# Side-chain substitutions in a nanobody designed against SarZ

The target is SarZ, a bacterial HTH-type transcriptional regulator: MESLQLKNQLCFPIYALSRLITTLYRPHLEKLGLTYPQYLVLLVLWENEEICVRDIGELLWLDSGTLTPLLKRMEENGFIKRFRSTQDERHMLIRLSEQGNKMKEKARIIPQTLKTELEIEEEELYAHQKEFCKLLSIVSAKSKNRSKKKRESK

The starting nanobody is: QVQLVESGGGLVQAGDSLRVSCAGSGFTFRVRDMGWFRQAPGKEREFVASISNRGSTDYADSVRGRFTISRDNAESMMYLQMNSLKPEDTAVYYCAAGNPNFLGSGGSGLARYWGQGTQVTVSS

Modelled complex:
């Protein structure tokens, strides 16, 4: 049955690519004492020095069960500070520490190094990014619809 | 509590201009892409315009040259200036907020947050 052959699984390359990209980052991130998810959080904070936990989770497609322990570990490691908003104490805010802010300069070479190692033209890379974002939108919409149906209890 | 609240809708004549606004609260406005979508009676919701967190704009072909989207991150506001309105522009206009790269003419209209909409009616 051809539909059950691995070569015919349209989404398998995405799964494999996700794992291999993380492996590609590892030697560079280990030099900085970072895991890949920690690096992603820092990318958000380097653009938005202070931001609430909800927005981080939404920007990174991470749920609270994954994000909360990740942020706690990053605070323990001295990269971030967590605190309640003065405007709305129900909101937890995340800010870079001095160590986290200084890490930006140490990490600056990582994107260029990886782009050079991949030997992919910049225009082609951005075209792939657009297609992956489209697929992510489609899959995300279907997942949200299933969660809504389940909560409505029928 | 996240809210997107549209205002400025109304009844106008063909050829008139109208400006609708969207106020965002309860989230970090400046990190989101923002957009306008519309839904006419009996039709599916359709993309109108988007503006990225960095200010880059995109428009549906049916409104390009007539509509202008803008944002004010300091006030957490987004605007749609609609010029040379036509009866075909009659619809409920919805404000949307989403992750960067997820709103636009080629997107599925996947937003994290939607407003309740404001009615725009263009009489002939």
């Amino acid at each position: 049955m051809e539909s059950l052959q691995l070569k015919n699984q349209l989404c398998f390359p995405i799964y494999a690519l996700s794992r291999l990209i993380t492996t590609l980052y590892r030697p560079h991130l280990e030099k900085l004492g970072l895991t890949y998810p920690q690096y992603l959080v820092l990318l958000v904070l380097w653009e938005n020095e202070e931001i609430c936990v909800r927005d981080i989770g939404e920007l990174l497609w991470l749920d609270s069960g994954t994000l909360t322990p990740l942020l706690k570990r990053m605070e323990e490691n001295g990269f971030i500070k967590r605190f309640r908003s003065t405007q709305d104490e129900r909101h937890m805010l995340i800010r870079l520490s001095e160590q986290g802010n200084k890490m930006k300069e140490k990490a600056r070479i990582i994107p260029q190094t990886l782009k050079t190692e991949l030997e992919i033209e910049e225009e082609e890379l951005y075209a792939h990014q657009k297609e992956f974002c489209k697929l992510l939108s489609i899959v995300s919409a279907k997942s949200k619809n299933r969660s809504k149906k389940k909560r409505e209890s029928k | 509590q996240v809210q997107l609240v549209e205002s400025g809708g109304g009844l106008v004549q063909a050829g008139d201009s109208l400006r609708v606004s969207c106020a965002g609260s309860g989230f970090t406005f400046r990190v989101r892409d923002m957009g306008w979508f519309r839904q006419a009676p009996g039709k599916e919701r359709e993309f109108v315009a988007s503006i990225s967190n960095r200010g880059s704009t995109d428009y549906a072909d049916s409104v390009r040259g007539r509509f202008t989207i803008s944002r004010d991150n300091a006030e957490s506001m987004m605007y749609l200036q609609m010029n040379s309105l036509k009866p075909e522009d009659t619809a409920v206009y919805y404000c949307a907020a989403g992750n960067p790269n997820f709103l636009g003419s080629g997107g599925s209209g996947l937003a994290r947050y939607w407003g309740q909409g404001t009615q725009v009616t263009v009489s002939s």

The site is mostly helical. One part, spanning target Glu47 to Trp61, mixes the acidic Asp55 and Glu58 with the nonpolar Ile51 and Leu59. The other is a helical stretch around target Cys133, Leu136 and Ser137. The binder's CDR1 and CDR2 meet the first part, while CDR3 spans both.

All structures and effects here are computed predictions, with nothing measured in a laboratory. Numbering runs sequentially along each chain and follows no antibody scheme. Every substitution is in the binder, and each candidate is compared with the incumbent, the best design so far.

## Phe102Pro/Leu103Ile

In CDR3, Phe102 rests against target Trp61, Cys133, Leu136 and Ser137, while Leu103 has no consistent partner. Predicted binding is weaker, and the candidate cannot be placed reliably. Losing the aromatic ring's broad packing is a plausible cause.

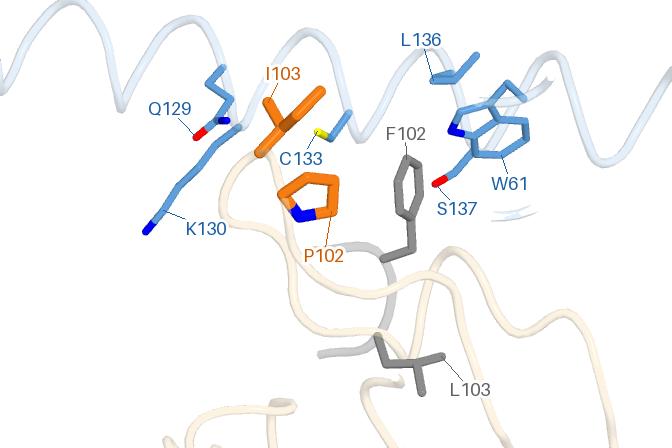
Phe102Pro/Leu103Ile overlaid on the earlier pose near target Trp61, Cys133 and Leu136, with old side chains gray, new ones orange and target residues blue. Dashes in these pictures mark polar contacts in a single prediction; only those that persist from model to model count as bonds in the text.

## Gly26Ala/Phe102Leu/Tyr113Asp

The backbone of CDR1 Gly26 hydrogen-bonds to target Arg54. In CDR3, Phe102 covers the target's Trp61 patch, and Tyr113 packs against and hydrogen-bonds to target Glu58. The predicted loss is large, with no dependable pose. Aspartate at 113 may repel that glutamate, although the other substitutions could also contribute.

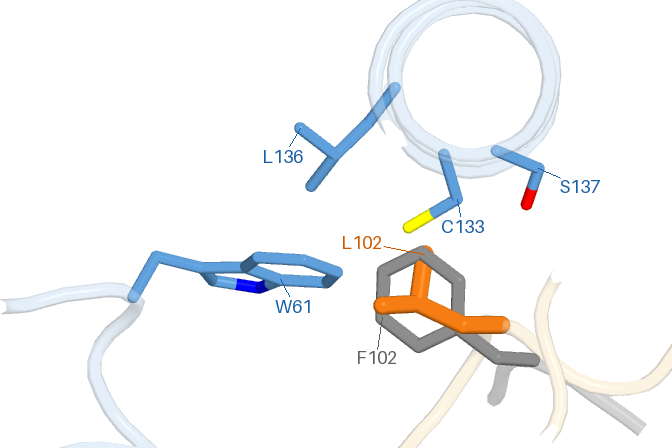
Phe102Leu beside target Trp61, Cys133, Leu136 and Ser137.

## Arg32Lys/Ala111Val/Arg112Thr

CDR1 Arg32 forms salt bridges with target Asp55 and Glu58. In CDR3, Ala111 grazes target Lys144, and Arg112 hydrogen-bonds to the backbone of target Glu58. Predicted affinity decreases sharply, leaving the binding geometry uncertain. Lysine keeps the charge at 32 but may span two carboxylates less well than arginine's branched tip.

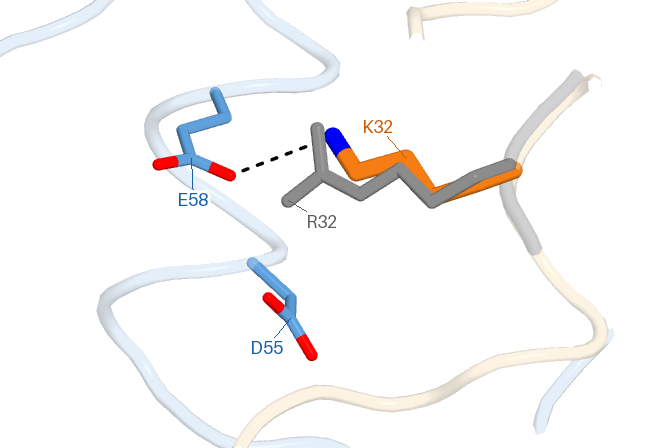
Arg32Lys with target Asp55 and Glu58.

## Leu103Ile

This candidate changes only Leu103, which lacks a stable target contact. Predicted affinity is essentially unchanged, so the starting design remains the incumbent. Isoleucine finds no regular partner either, which probably explains the indifference.

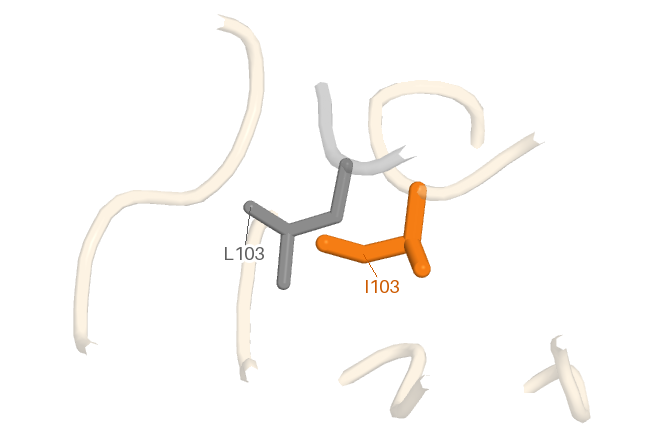
Leu103Ile, with no target residue near enough to draw.

## Phe102Pro/Ala111Phe/Arg112Phe

Phe102 lies on the target patch around Trp61 and Cys133, Ala111 brushes target Lys144, and Arg112 engages target Glu58. Predicted binding is stronger, and all three substitutions are carried forward.

Pro102 now meets target Gln129 and Cys133, and the unchanged Leu103 settles against target Lys130, Cys133 and Lys134. The Phe111 backbone hydrogen-bonds to target Lys144, while Phe112 lies against target Glu58, Trp61 and Lys144. CDR3 appears to reseat itself along the helix. Proline at 102, earlier part of a losing candidate, may be acceptable here because another ring covers target Trp61.

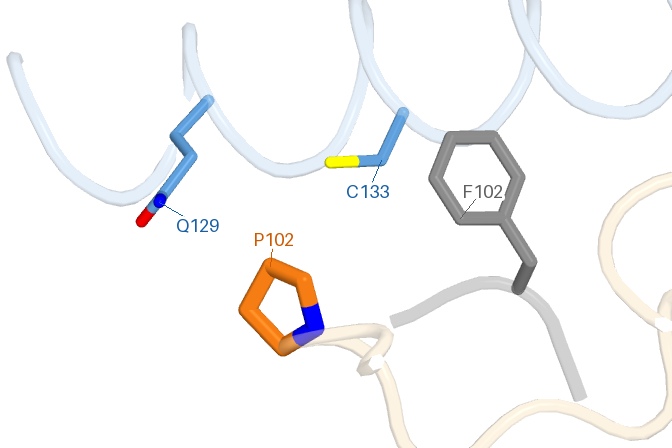
Phe102Pro near target Gln129 and Cys133, with the old binder overlaid on the new pose.

## Gly109Ser

In the new incumbent, CDR3 Gly109 makes backbone hydrogen bonds to target Ser137, Ser140 and Lys144. With serine, predicted affinity is lower. Those bonds give way to simple packing against target Ser137, and binder Leu110 loses target Leu136. The loop probably needs glycine's small size or backbone freedom to approach the helix so closely.

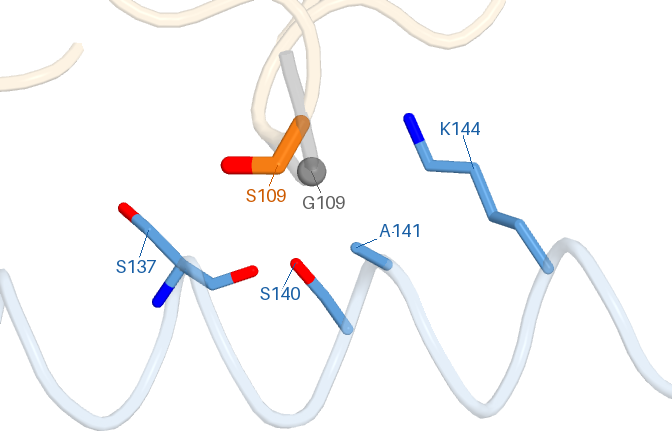
Gly109Ser beside target Ser137, Ser140, Ala141 and Lys144.

## Phe112Arg

This substitution restores the original arginine where Phe112 contacts target Glu58, Trp61 and Lys144. The result is a predicted loss. Of those partners, arginine retains only Glu58. The reversion isolates the value of phenylalanine here: its ring likely suits the tryptophan and the lysine's hydrocarbon stem better than a positive charge does.

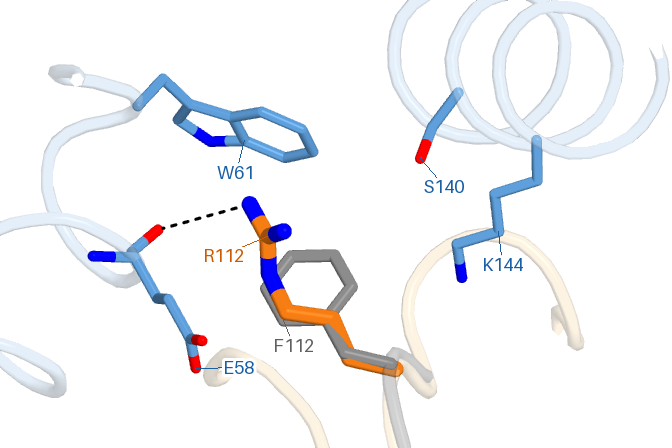
Phe112Arg among target Glu58, Trp61, Ser140 and Lys144.

## Leu110Phe

CDR3 Leu110 sits against target Trp61, Leu136 and Ser137. Predicted affinity increases, and this candidate becomes the incumbent. Phe110 keeps those partners and adds target Cys133, so it covers the same residues that Phe102 does in the starting design. The larger, flat side chain seems to fill this mostly nonpolar patch more completely.

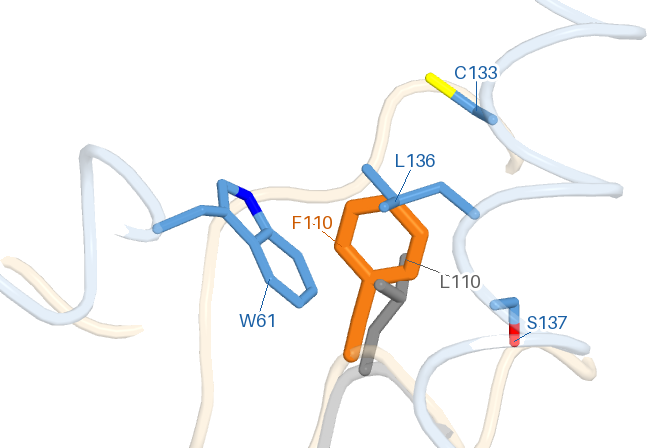
Leu110Phe with target Trp61, Cys133, Leu136 and Ser137.

## Phe27Lys/Pro100Val/Phe110Trp

CDR1 Phe27 only skims target Asp55, CDR3 Pro100 leans on target Leu59, and Phe110 occupies the nonpolar patch. Predicted binding is much weaker, and no trustworthy pose emerges. Tryptophan may be too bulky, or the other substitutions may disturb the shapes of their loops.

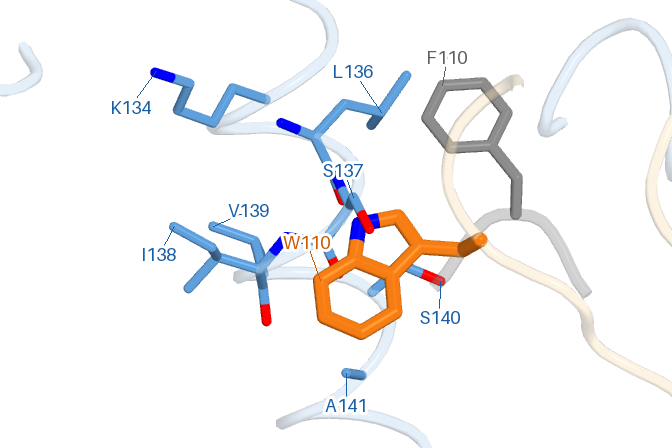
Phe110Trp overlaid on the earlier pose near target Leu136, Ser137 and Ser140.

## Arg32Tyr/Asn99Pro

Arg32 pairs with target Asp55 and Glu58, while CDR3 Asn99 hydrogen-bonds to the target's Glu58 backbone and touches its Leu59. A large predicted loss follows. Tyr32 still contacts both acids and hydrogen-bonds to target Asp55, but the salt bridges are gone. Pro99, which cannot donate a hydrogen bond, makes only glancing contacts. Other contacts come and go, apparently without making up for these polar anchors.

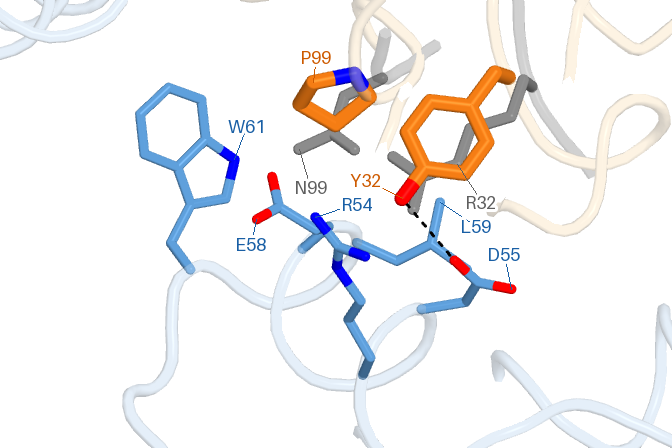
Arg32Tyr/Asn99Pro facing target Asp55, Glu58, Leu59 and Trp61.

## Thr28Ser/Leu103Phe/Phe112Arg

CDR1 Thr28 hydrogen-bonds to target Asp55 through both backbone and side chain. Leu103 touches target Lys130, Cys133 and Lys134, and Phe112 touches target Glu58, Trp61 and Lys144. Predicted affinity decreases.

Ser28 preserves the hydrogen bonds, and Phe103 meets target Gln129, Lys130 and Cys133. Arg112 gains a salt bridge to target Glu58 but gives up Trp61 and Lys144. It is the likeliest cause, since it also brings a predicted loss on its own.

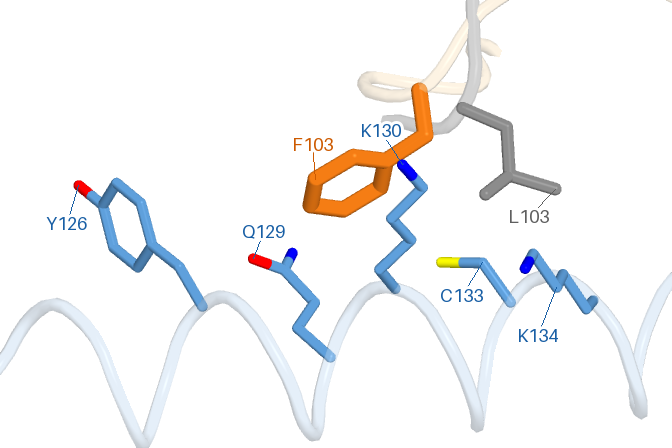
Leu103Phe near target Tyr126, Gln129, Lys130, Cys133 and Lys134.

## Arg54Lys/Phe110Ile

The binder's Arg54, in CDR2, forms a salt bridge with target Glu47, and Phe110 covers the nonpolar patch. This pair makes predicted binding weaker. Lys54 keeps the bridge, but Ile110 misses target Cys133, and binder Gly109 loses its backbone hydrogen bonds. Isoleucine branches close to the main chain, which may displace the neighboring glycine.

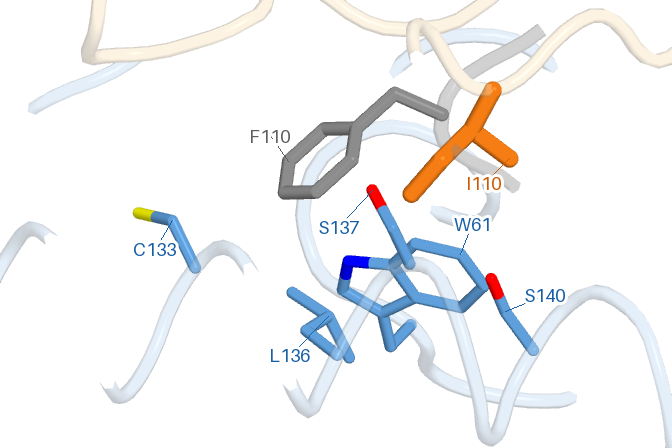
Phe110Ile beside target Trp61, Cys133, Leu136, Ser137 and Ser140.

## Pro102Leu/Leu103Val/Ser108Thr

In CDR3, Pro102 contacts target Gln129 and Cys133, Leu103 contacts target Lys130, Cys133 and Lys134, and Ser108 grazes target Ser137 and Lys144. Predicted affinity is lower. Leu102 loses target Cys133, the shorter Val103 loses target Lys134, and Thr108 stays peripheral. Thinner coverage of the helix is a reasonable explanation.

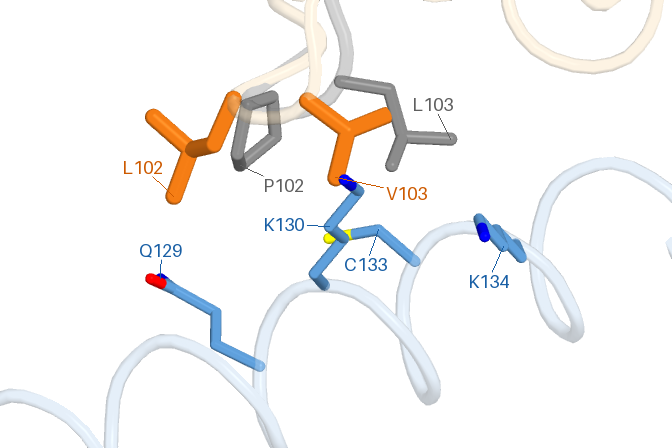
Pro102Leu/Leu103Val with target Gln129, Lys130, Cys133 and Lys134.

## Val31Thr/Phe110Pro

CDR1 Val31 nestles among target Asn48, Ile51 and Leu59, while Phe110 fills the patch beside target Trp61. Predicted affinity is far lower, and the binder's placement becomes uncertain. Proline removes the aromatic ring and constrains the backbone, while threonine brings a hydroxyl into largely nonpolar surroundings. Either could be responsible.

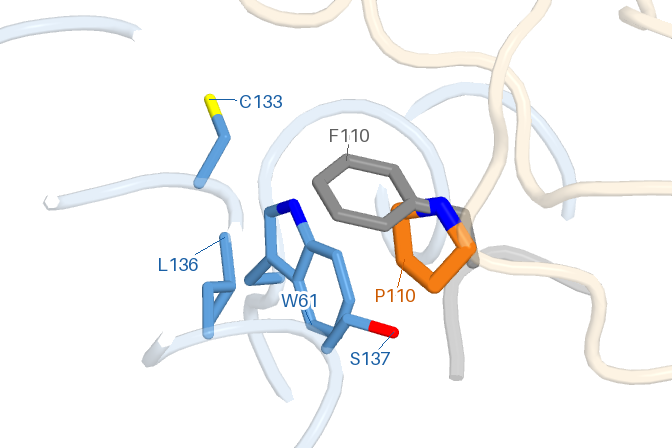
Phe110Pro overlaid on the earlier pose near target Trp61, Cys133, Leu136 and Ser137.

## Arg32Tyr/Leu103Asp/Phe111Tyr

Arg32 bridges target Asp55 and Glu58, Leu103 lies against target Lys130, Cys133 and Lys134, and the Phe111 backbone bonds to target Lys144. Predicted binding is far weaker, with no pose reliable enough to interpret. Removing the charge at 32 is again suspect. Aspartate at 103 may also sacrifice useful nonpolar packing, despite the nearby lysines.

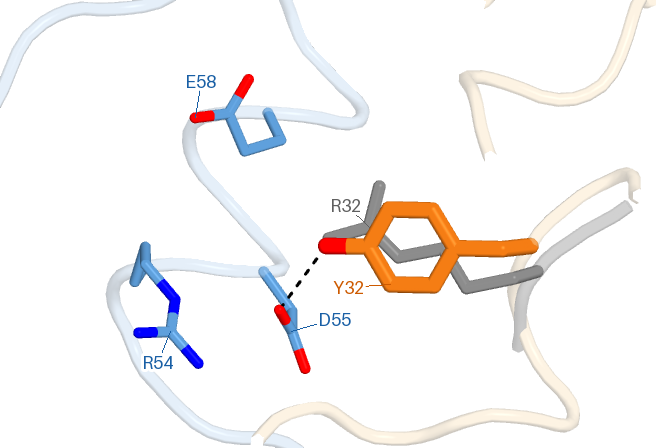
Arg32Tyr near target Arg54, Asp55 and Glu58.

## Leu103Phe/Gly107Leu

Leu103 rests on target Lys130, Cys133 and Lys134, while Gly107, also in CDR3, scarcely reaches target Ser137. The pair gives a predicted gain and is kept.

Phe103 contacts target Tyr126, Gln129, Lys130 and Cys133, and Leu107 covers target Cys133, Lys134 and Ser137, although Pro102 loses target Gln129. The substitutions seem complementary, with leucine taking over the lysine that position 103 leaves. Neither is tested alone, so their shares are unknown.

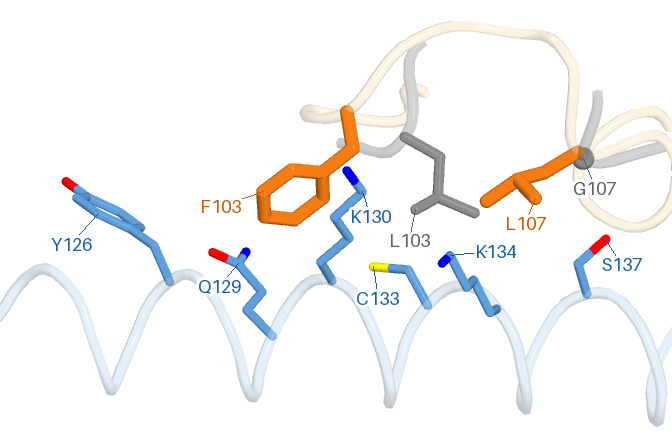
Leu103Phe/Gly107Leu along target Tyr126, Gln129, Lys130, Cys133, Lys134 and Ser137.

## What SarZ wants from a binder

The best design carries Phe102Pro/Leu103Phe/Gly107Leu/Leu110Phe/Ala111Phe/Arg112Phe, all in CDR3. Its predicted binding is far stronger than the starting design's, and its interface is modelled with confidence.

Its sequence is: QVQLVESGGGLVQAGDSLRVSCAGSGFTFRVRDMGWFRQAPGKEREFVASISNRGSTDYADSVRGRFTISRDNAESMMYLQMNSLKPEDTAVYYCAAGNPNPFGSGLSGFFFYWGQGTQVTVSS

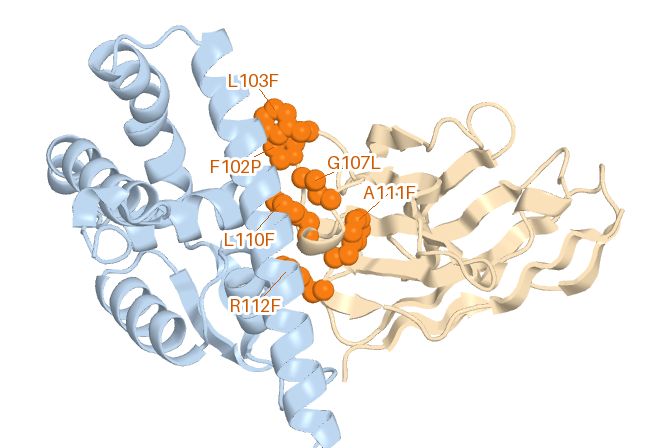
The final complex, with SarZ pale blue, the binder pale orange and side chains that differ from the start as orange spheres.

Along the target helix from Tyr126 to Lys144, and on nearby Trp61, the predictions favor broad nonpolar coverage. The clearest evidence, from single substitutions, supports phenylalanine at binder positions 110 and 112, and glycine at 109 for backbone hydrogen bonding. Binder Pro102, Phe103, Leu107 and Phe111 are supported only in combination.

At the acidic part of the site, the predictions favor keeping binder Arg32 against target Asp55 and Glu58, with hydrogen-bonding side chains at 28, 99 and 113. The best design also retains a positive residue at binder position 54 and compact nonpolar ones at 31 and 100. None of these positions is varied alone, so this guidance is less certain.

The predictions argue against serine at 109 and arginine at 112. More tentatively, they disfavor replacing Arg32, placing aspartate at 103 or 113 or proline at 99, and exchanging Phe110 for isoleucine, proline or tryptophan.